# Reading a minibinder interface on an ABC transporter ATP-binding protein

One isoleucine stands out at this site, with four side chains of the starting binder gathered around it. It belongs to the target, an ABC transporter ATP-binding protein from Actinomycetes. The binder is a 65-residue minibinder. All structures and binding outcomes here are computer predictions, not measurements.

Target sequence: MPLTRQTTGVATVTTSPASGTRADDADDADEADDCTVAVAARATDLTKVYGQGETRVVALDGVSITFRKGEFTAIMGPSGSGKSTLMHCMAGLDAVTAGSARLGDTELSVLKDKQLTRLRRDKVGFVFQAFNLLPTLTAAENITLPMDIAGRKPDRLWLEKVIETVGLAGRLSHRPAQLSGGQQQRVAVARALATRPEIIFADEPTGNLDSQSSAEILGFLRNSVREMGQTVVMVTHDPVAASYADRVVFLADGRIVDELESPTAEAVLERIRRFSTGSSHG

Starting binder: MKEFKEYFGKFPDYKKERNRYALLYRFYADESDDDEEDDSEEDKRIKKKLLNILKKSLQEIIKNQ

Modelled complex:
Amino acid sequence: MPLTRQTTGVATVTTSPASGTRADDADDADEADDCTVAVAARATDLTKVYGQGETRVVALDGVSITFRKGEFTAIMGPSGSGKSTLMHCMAGLDAVTAGSARLGDTELSVLKDKQLTRLRRDKVGFVFQAFNLLPTLTAAENITLPMDIAGRKPDRLWLEKVIETVGLAGRLSHRPAQLSGGQQQRVAVARALATRPEIIFADEPTGNLDSQSSAEILGFLRNSVREMGQTVVMVTHDPVAASYADRVVFLADGRIVDELESPTAEAVLERIRRFSTGSSHG
Amino acid sequence: MKEFKEYFGKFPDYKKERNRYALLYRFYADESDDDEEDDSEEDKRIKKKLLNILKKSLQEIIKNQ
Repeated sequence: MPLTRQTTGVATVTTSPASGTRADDADDADEADDCTVAVAARATDLTKVYGQGETRVVALDGVSITFRKGEFTAIMGPSGSGKSTLMHCMAGLDAVTAGSARLGDTELSVLKDKQLTRLRRDKVGFVFQAFNLLPTLTAAENITLPMDIAGRKPDRLWLEKVIETVGLAGRLSHRPAQLSGGQQQRVAVARALATRPEIIFADEPTGNLDSQSSAEILGFLRNSVREMGQTVVMVTHDPVAASYADRVVFLADGRIVDELESPTAEAVLERIRRFSTGSSHG
Repeated sequence: MKEFKEYFGKFPDYKKERNRYALLYRFYADESDDDEEDDSEEDKRIKKKLLNILKKSLQEIIKNQ
């Protein structure tokens, strides 16, 4: 059900051209090919290098990956694998060294810095591990912060749905000091959703939470995908967190090394153990 | 990020707060260290508004220390 809203809109627009001027020609019969999945973000041969000379680090080494609309993707890998670098490049926070990073139809590498910033404000939601709520603002003010600084009015119906989905009714007038860590992350998730972004990036969103709060946050992220049609990309090291995703992509040494559809925590943990115990002599 | 770095660099004991606020500032307001590009009046207002909110937030933390 979660993919239905996003695929049908795209498919019907392009197949009724003016050829013969009959808009109802064959398009309904073709029902927009199921293999044509709309893309939220794409990396192609994405390369990122930090430093120069002896301090040079290749953080990403030719990474190609597609993030489909309405899909929850988890990115996993050991420390230094490039998983956070990939997320930051795709979110427009780090410039790429080579290759391509696209959000929708927009190639990030050709944008000037102000265009990138506008794109992030308009199209990208971000959930930080450390919540990054402003203690001088209430929960409601934190949630609408991106729109408030831009001078834009929130979509009130959408905002109500977001607040209900993350379970923050009754807490909107509280400041972060009055909220548990789990409640603070709910506010951060709501902030990411409030602008109706095309994609949400979540950087270790449960890394500071206990197991009960983690399950709640991951459930909200998954529900945003399945019930609200959102696209989510999450970086995590936790196999349980990864099991909430529709698929897991594994990075090592700046390269994609494995992929797992419909993950379970057990399957994810087994894949991680392969990387931790070393390589085969193959 | 120039104005951000100049202000928050004055508070070396608050590196954790600075790092967290830097992510917010980079994400919503400032795309690079080069602030002299063709900023519109709207972009300048957004940067100033967010930076002032972040400055106030740090000062409250310091005051309650």

Binder helix 2 lies across a largely hydrophobic surface that includes target Phe126, Phe128 and Leu134. An acidic loop then passes target Asp113 and Lys114, and helix 3 runs over that isoleucine, Ile149, toward target Thr136. Each variant is made from, and compared with, the best design so far, called the parent sequence.

## The target loop from Phe128 to Thr136 and the binder's acidic loop

Modeling suggests that, with L23Q+S57A, the binder gains affinity for the target. In helix 2, Gln23 keeps the packing that leucine makes against target Phe128, and its amide adds a hydrogen bond to target Asn132. In helix 3, Ser57 rests on target Thr136, whereas Ala57 rests on Pro135, whose nonpolar ring suits a methyl group. Either change could account for the gain, and both are carried forward.

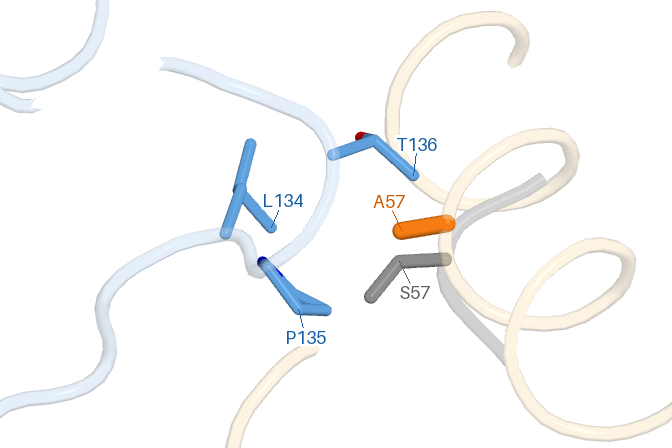
S57A beside target Leu134, Pro135 and Thr136, with the old side chain in gray, the new one in orange and the target residues in blue. Only one of the repeated predictions is pictured each time, with dashes for its possible hydrogen bonds; the text goes by what most predictions agree on, which may be fewer bonds.

Judged against the parent sequence, D34E+D35W confers much weaker predicted binding. Both positions lie in the acidic loop, where Asp34 has no lasting target contact and Asp35 forms a salt bridge with target Lys114. The variant cannot be placed reliably on the target, so its contacts are unknown. Trading a charge for a bulky indole may disturb the loop, but the two mutations are not separated. Neither is kept.

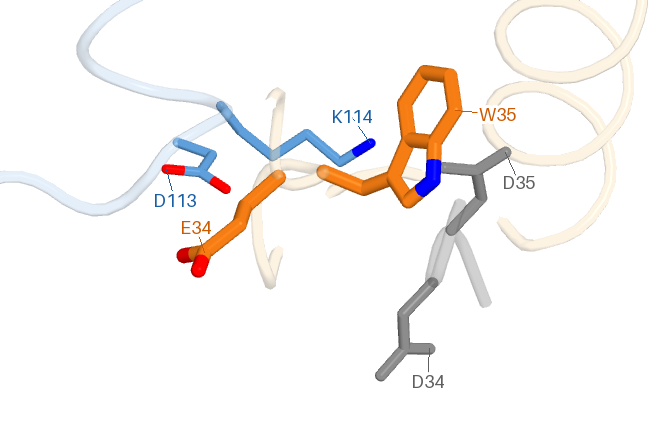
D34E+D35W laid onto the parent's pose, near target Asp113 and Lys114.

The D34Y+E60Y variant's predicted affinity increases. Loop position 34 has no stable partner as either aspartate or tyrosine. In helix 3, Glu60 meets only target Thr136, while Tyr60 covers Pro135 too. Aromatic rings often pack well against proline, which makes position 60 the likelier source of the gain. This variant becomes the parent sequence.

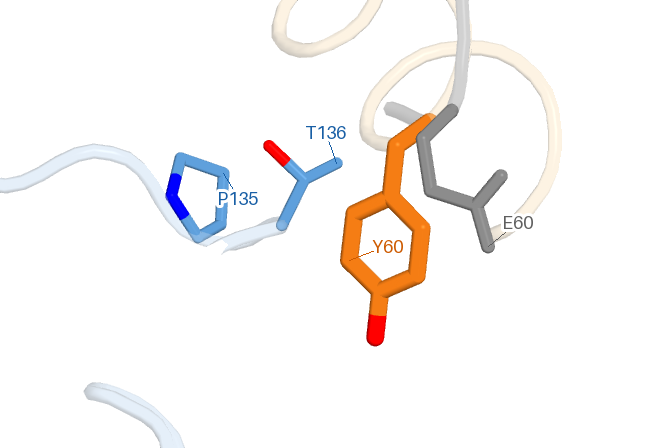
E60Y with target Pro135 and Thr136.

## The helix 2 arginines and the entry to the loop

With R20W+R26Q, modeling suggests a large loss of affinity. In the parent, Arg20 lies against target Ala130 and Asn132, and its backbone hydrogen-bonds to Asn132. Binder Arg26 pairs with target Asp94 and donates a hydrogen bond to the backbone of target Leu93. No dependable bound structure emerges for the variant. It removes two positive charges and puts a rigid ring in place of a flexible chain, and this comparison cannot tell which matters. The parent sequence stays.

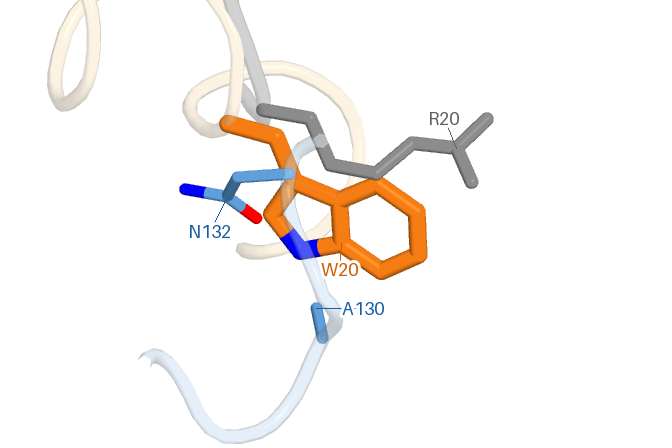
R20W with target Ala130 and Asn132.

Relative to the parent sequence, D30G+I61V confers improved predicted binding. At the start of the loop, Asp30 touches target Thr117 but sits close to the like charge of target Asp113. Gly30 only grazes this surface, and the backbones of binder Glu31 and Ser32 now hydrogen-bond to Asp113. Less repulsion and more backbone freedom plausibly let the loop settle. In helix 3, Val61 makes less contact with target Pro135 than isoleucine does, and elsewhere binder Arg26 loses its packing against target Leu93. The contacts point toward Gly30 without isolating it, and both mutations join the parent sequence.

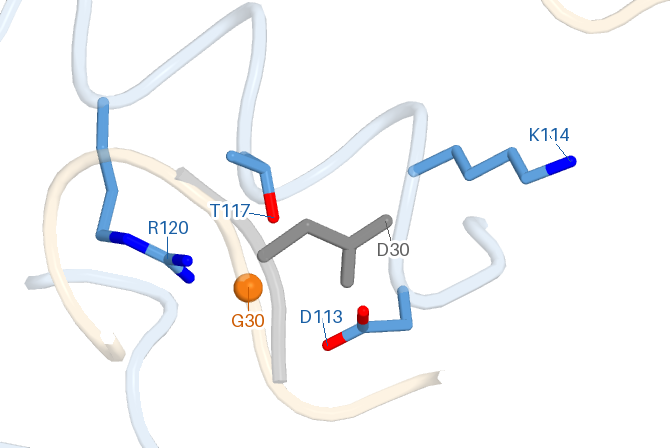
D30G with target Asp113, Lys114, Thr117 and Arg120.

## Around target Ile149

Predicted affinity falls sharply for the E36N+L50R variant. Loop residue Glu36 has no regular partner, whereas Leu50 in helix 3 packs against target Ile149. The variant has no trustworthy modelled placement, but a reasonable inference is that a charged guanidinium group is costly to bury against isoleucine. Both mutations are dropped.

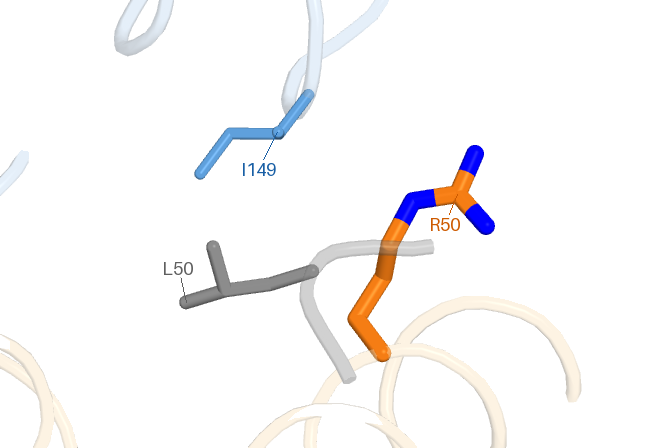
L50R laid onto the parent's pose, beside target Ile149.

Modeling suggests that A29Y+L50Y costs the binder much of its affinity. Position 29, at the end of helix 2, only brushes target Thr117 and Arg121 before and after. Tyr50 keeps target Ile149 and also reaches Leu145. However, target Arg121 loses its salt bridge with binder Asp43 and its packing with binder Ile46, and binder Ser32 no longer packs against target Asp113. The added bulk of either tyrosine may shift the binder, so that one local gain costs several contacts elsewhere. The parent sequence is retained.

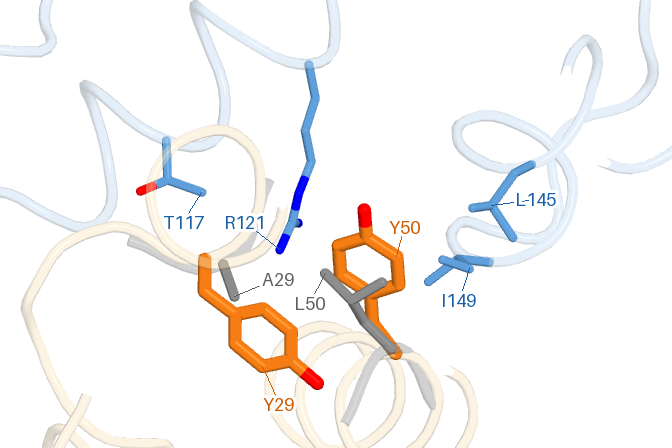
A29Y+L50Y with target Thr117, Arg121, Leu145 and Ile149.

## The periphery and the face of helix 2

Judged against the parent sequence, K10Q+Y34D confers essentially no change in predicted binding. Position 10 in helix 1 has no persistent target contact with either side chain, and restoring Asp34 removes only a glancing contact with target Lys114. This supports the inference that Tyr60 supplies the earlier gain from D34Y+E60Y. The parent keeps Lys10 and Tyr34.

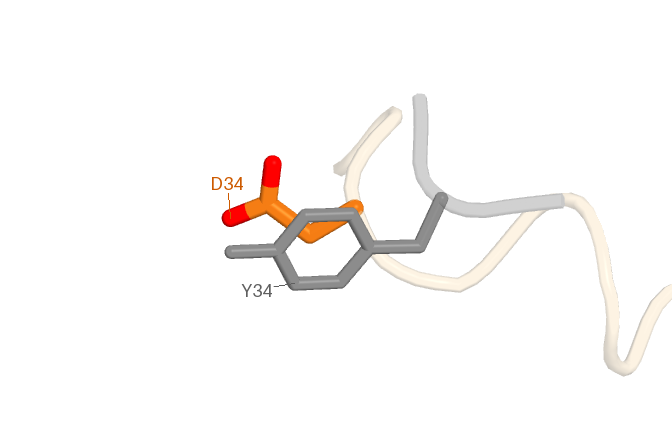
Y34D, with no target residue near enough to be drawn.

The L24Y+D35N variant's predicted affinity decreases. Leu24 in helix 2 nestles among target Phe128, Asn132 and Leu134. Tyr24 gives up those partners for target Leu145 and Arg191, which suggests that it is too long for the space leucine fills. In the loop, Asn35 loses aspartate's faint contact with target Lys114, and the salt bridge from binder Asp39 to that lysine also disappears. Both packing and charge may contribute, and neither mutation is kept.

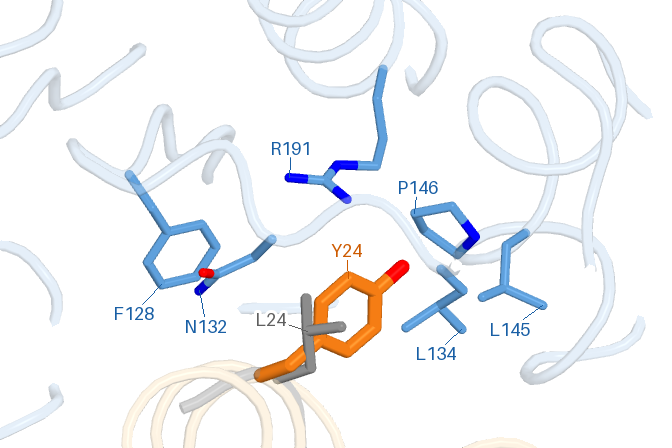
L24Y with target Phe128, Asn132, Leu134, Leu145, Pro146 and Arg191.

Upon R26G+I53H, the binder is modelled to lose a great deal of affinity. Gly26 retains the backbone hydrogen bond to target Arg120 but has no side chain to reach Leu93 or Asp94. In helix 3, Ile53 lightly touches target Leu134, Leu145 and Ile149, while His53 skims Leu134 and Thr136. The loop's backbone hydrogen bonds to target Asp113 are lost as well. Glycine may loosen helix 2, or histidine may be too polar for its surroundings. The parent sequence is unchanged.

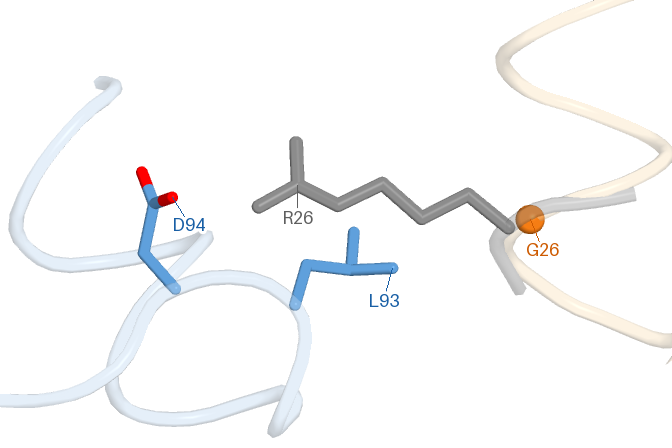
R26G with target Leu93 and Asp94.

Compared with the parent sequence, F27L+D39A leaves predicted binding about the same. Phe27 lies against target Leu93, Arg120, Val124 and Phe126. Leu27 keeps Arg120 and Phe126, adds Phe128 and preserves the backbone hydrogen bond to Arg120, while binder Arg26 regains its packing against Leu93. An aliphatic side chain therefore seems adequate here. In the loop, Ala39 gives up the salt bridge to target Lys114 at no evident cost, although opposing effects could cancel. The variant is not adopted.

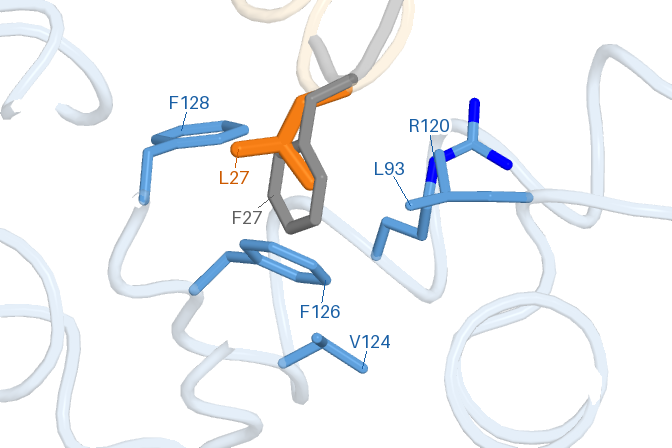
F27L with target Leu93, Arg120, Val124, Phe126 and Phe128.

## Target Arg118 and Arg121

The Y28Q+D43E variant's predicted affinity drops steeply. In the parent, Tyr28 of helix 2 packs against target Pro146 and Ile149 while its backbone hydrogen-bonds to target Arg121. Asp43 of helix 3 forms salt bridges with target Arg118 and Arg121. The variant yields no reliable complex to inspect. Chemically, glutamine removes a broad ring surface, whereas glutamate keeps the charge and adds one methylene. The parent sequence stands.

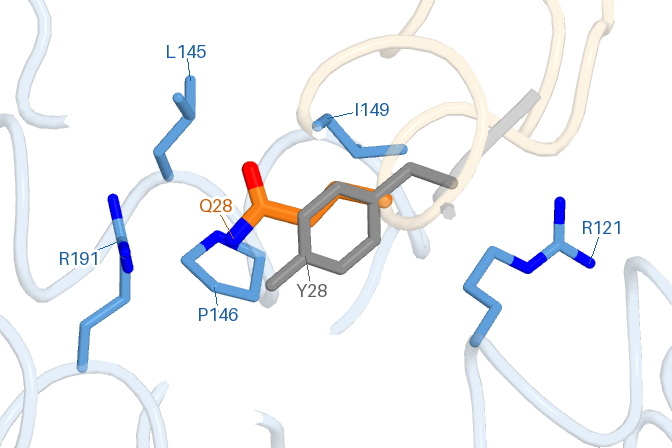
Y28Q with target Arg121, Leu145, Pro146, Ile149 and Arg191.

Modeling suggests that, with S40E+D43E, the binder retains its affinity. Loop residue Ser40 scarcely reaches target Arg118, and Glu40 finds no steady partner. Glu43 bridges both target arginines just as aspartate does. Since D43E is tolerated here, losing Tyr28 is the probable cause of the previous drop. Neither mutation is carried forward.

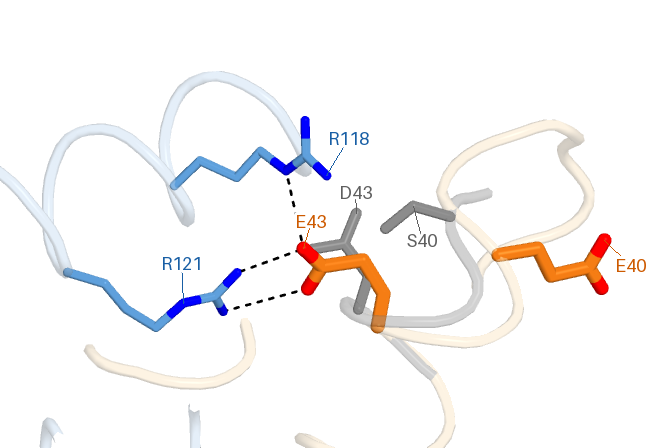
S40E+D43E with target Arg118 and Arg121.

## The rims of the site

Judged against the parent sequence, Y21W+K49R makes no appreciable difference to predicted binding. In helix 2, Trp21 keeps tyrosine's contact with target Leu134 and adds Pro135. In helix 3, Arg49 behaves like lysine, lying along target Ile149 and hydrogen-bonding to the backbone of Asp148. Binder Arg45 also gains a hydrogen bond to the backbone of target Ala150. The structure does not explain why these additions bring no benefit, and the parent sequence stays.

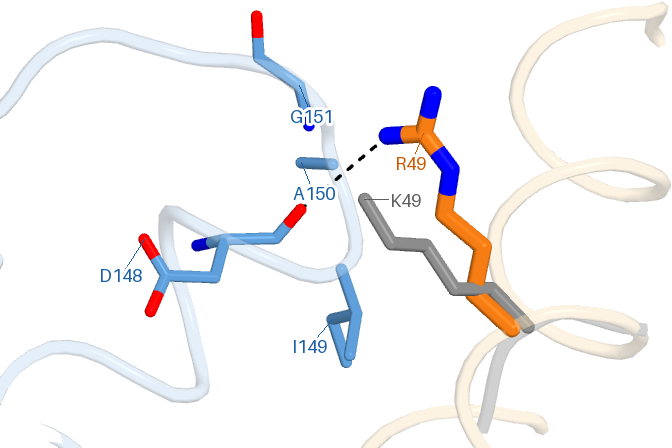
K49R with target Asp148, Ile149, Ala150 and Gly151.

The R26E+A29V variant's predicted affinity is maintained. Glu26 loses arginine's links to target Leu93 and Asp94, keeping only the backbone hydrogen bond to Arg120. Val29, like alanine, hardly meets target Thr117 and Arg121. Binder Lys49 loses its hydrogen bond to target Asp148, while binder Arg45 gains one to target Ala150. The variant is not adopted, but it suggests that the Asp94 salt bridge is dispensable. The earlier losses involving position 26 are thus more plausibly due to Trp20 in one case, and to glycine's flexibility or His53 in the other.

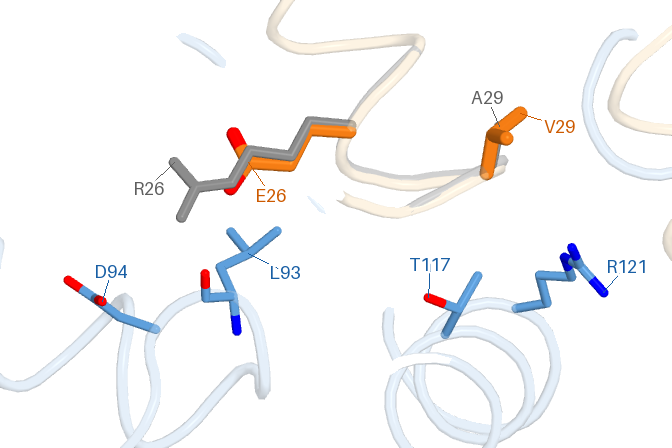
R26E+A29V with target Leu93, Asp94, Thr117 and Arg121.

## The interface as a whole

The best design carries L23Q+D30G+D34Y+S57A+E60Y+I61V. It is predicted to bind far better than the starting binder, and its interface is modelled with confidence.

Final sequence: MKEFKEYFGKFPDYKKERNRYAQLYRFYAGESDYDEEDDSEEDKRIKKKLLNILKKALQYVIKNQ

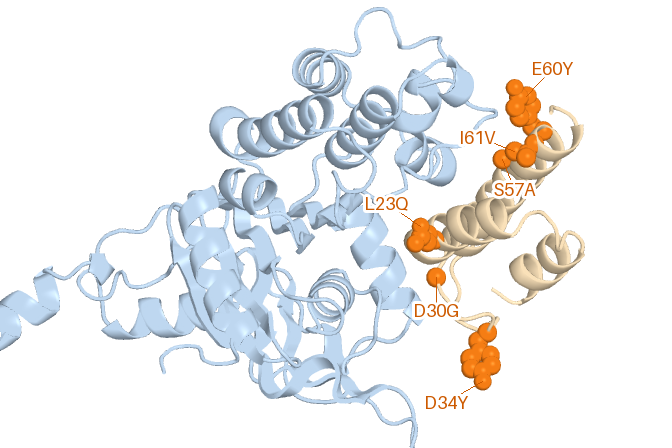
The final complex, with the target in pale blue, the binder in pale orange and the side chains that differ from the start as orange spheres.

The predictions favor a closely fitted hydrophobic center, although paired mutations make each assignment an inference. That center has Leu24 against target Phe128 and Leu134, Tyr28 and Leu50 against target Ile149, and phenylalanine or leucine at 27 against target Phe126. Along the target's loop, they favor Arg20 and Gln23 beside Asn132, with a small residue at 57 and tyrosine at 60 against Pro135. Glycine is preferred to aspartate at 30, near target Asp113.

Either acidic residue serves at binder position 43, facing target Arg118 and Arg121. Tyrosine or tryptophan serves at 21, and lysine or arginine at 49, while positions 10 and 34 and the charge at 26 appear permissive. The predictions argue against charge at 50, loss of the ring at 28, and large aromatics at 20, 24 or 50. Tyrosine at 29, tryptophan or asparagine at 35, glycine at 26 and histidine at 53 also deserve caution, since each appears only in a variant with weaker predicted binding.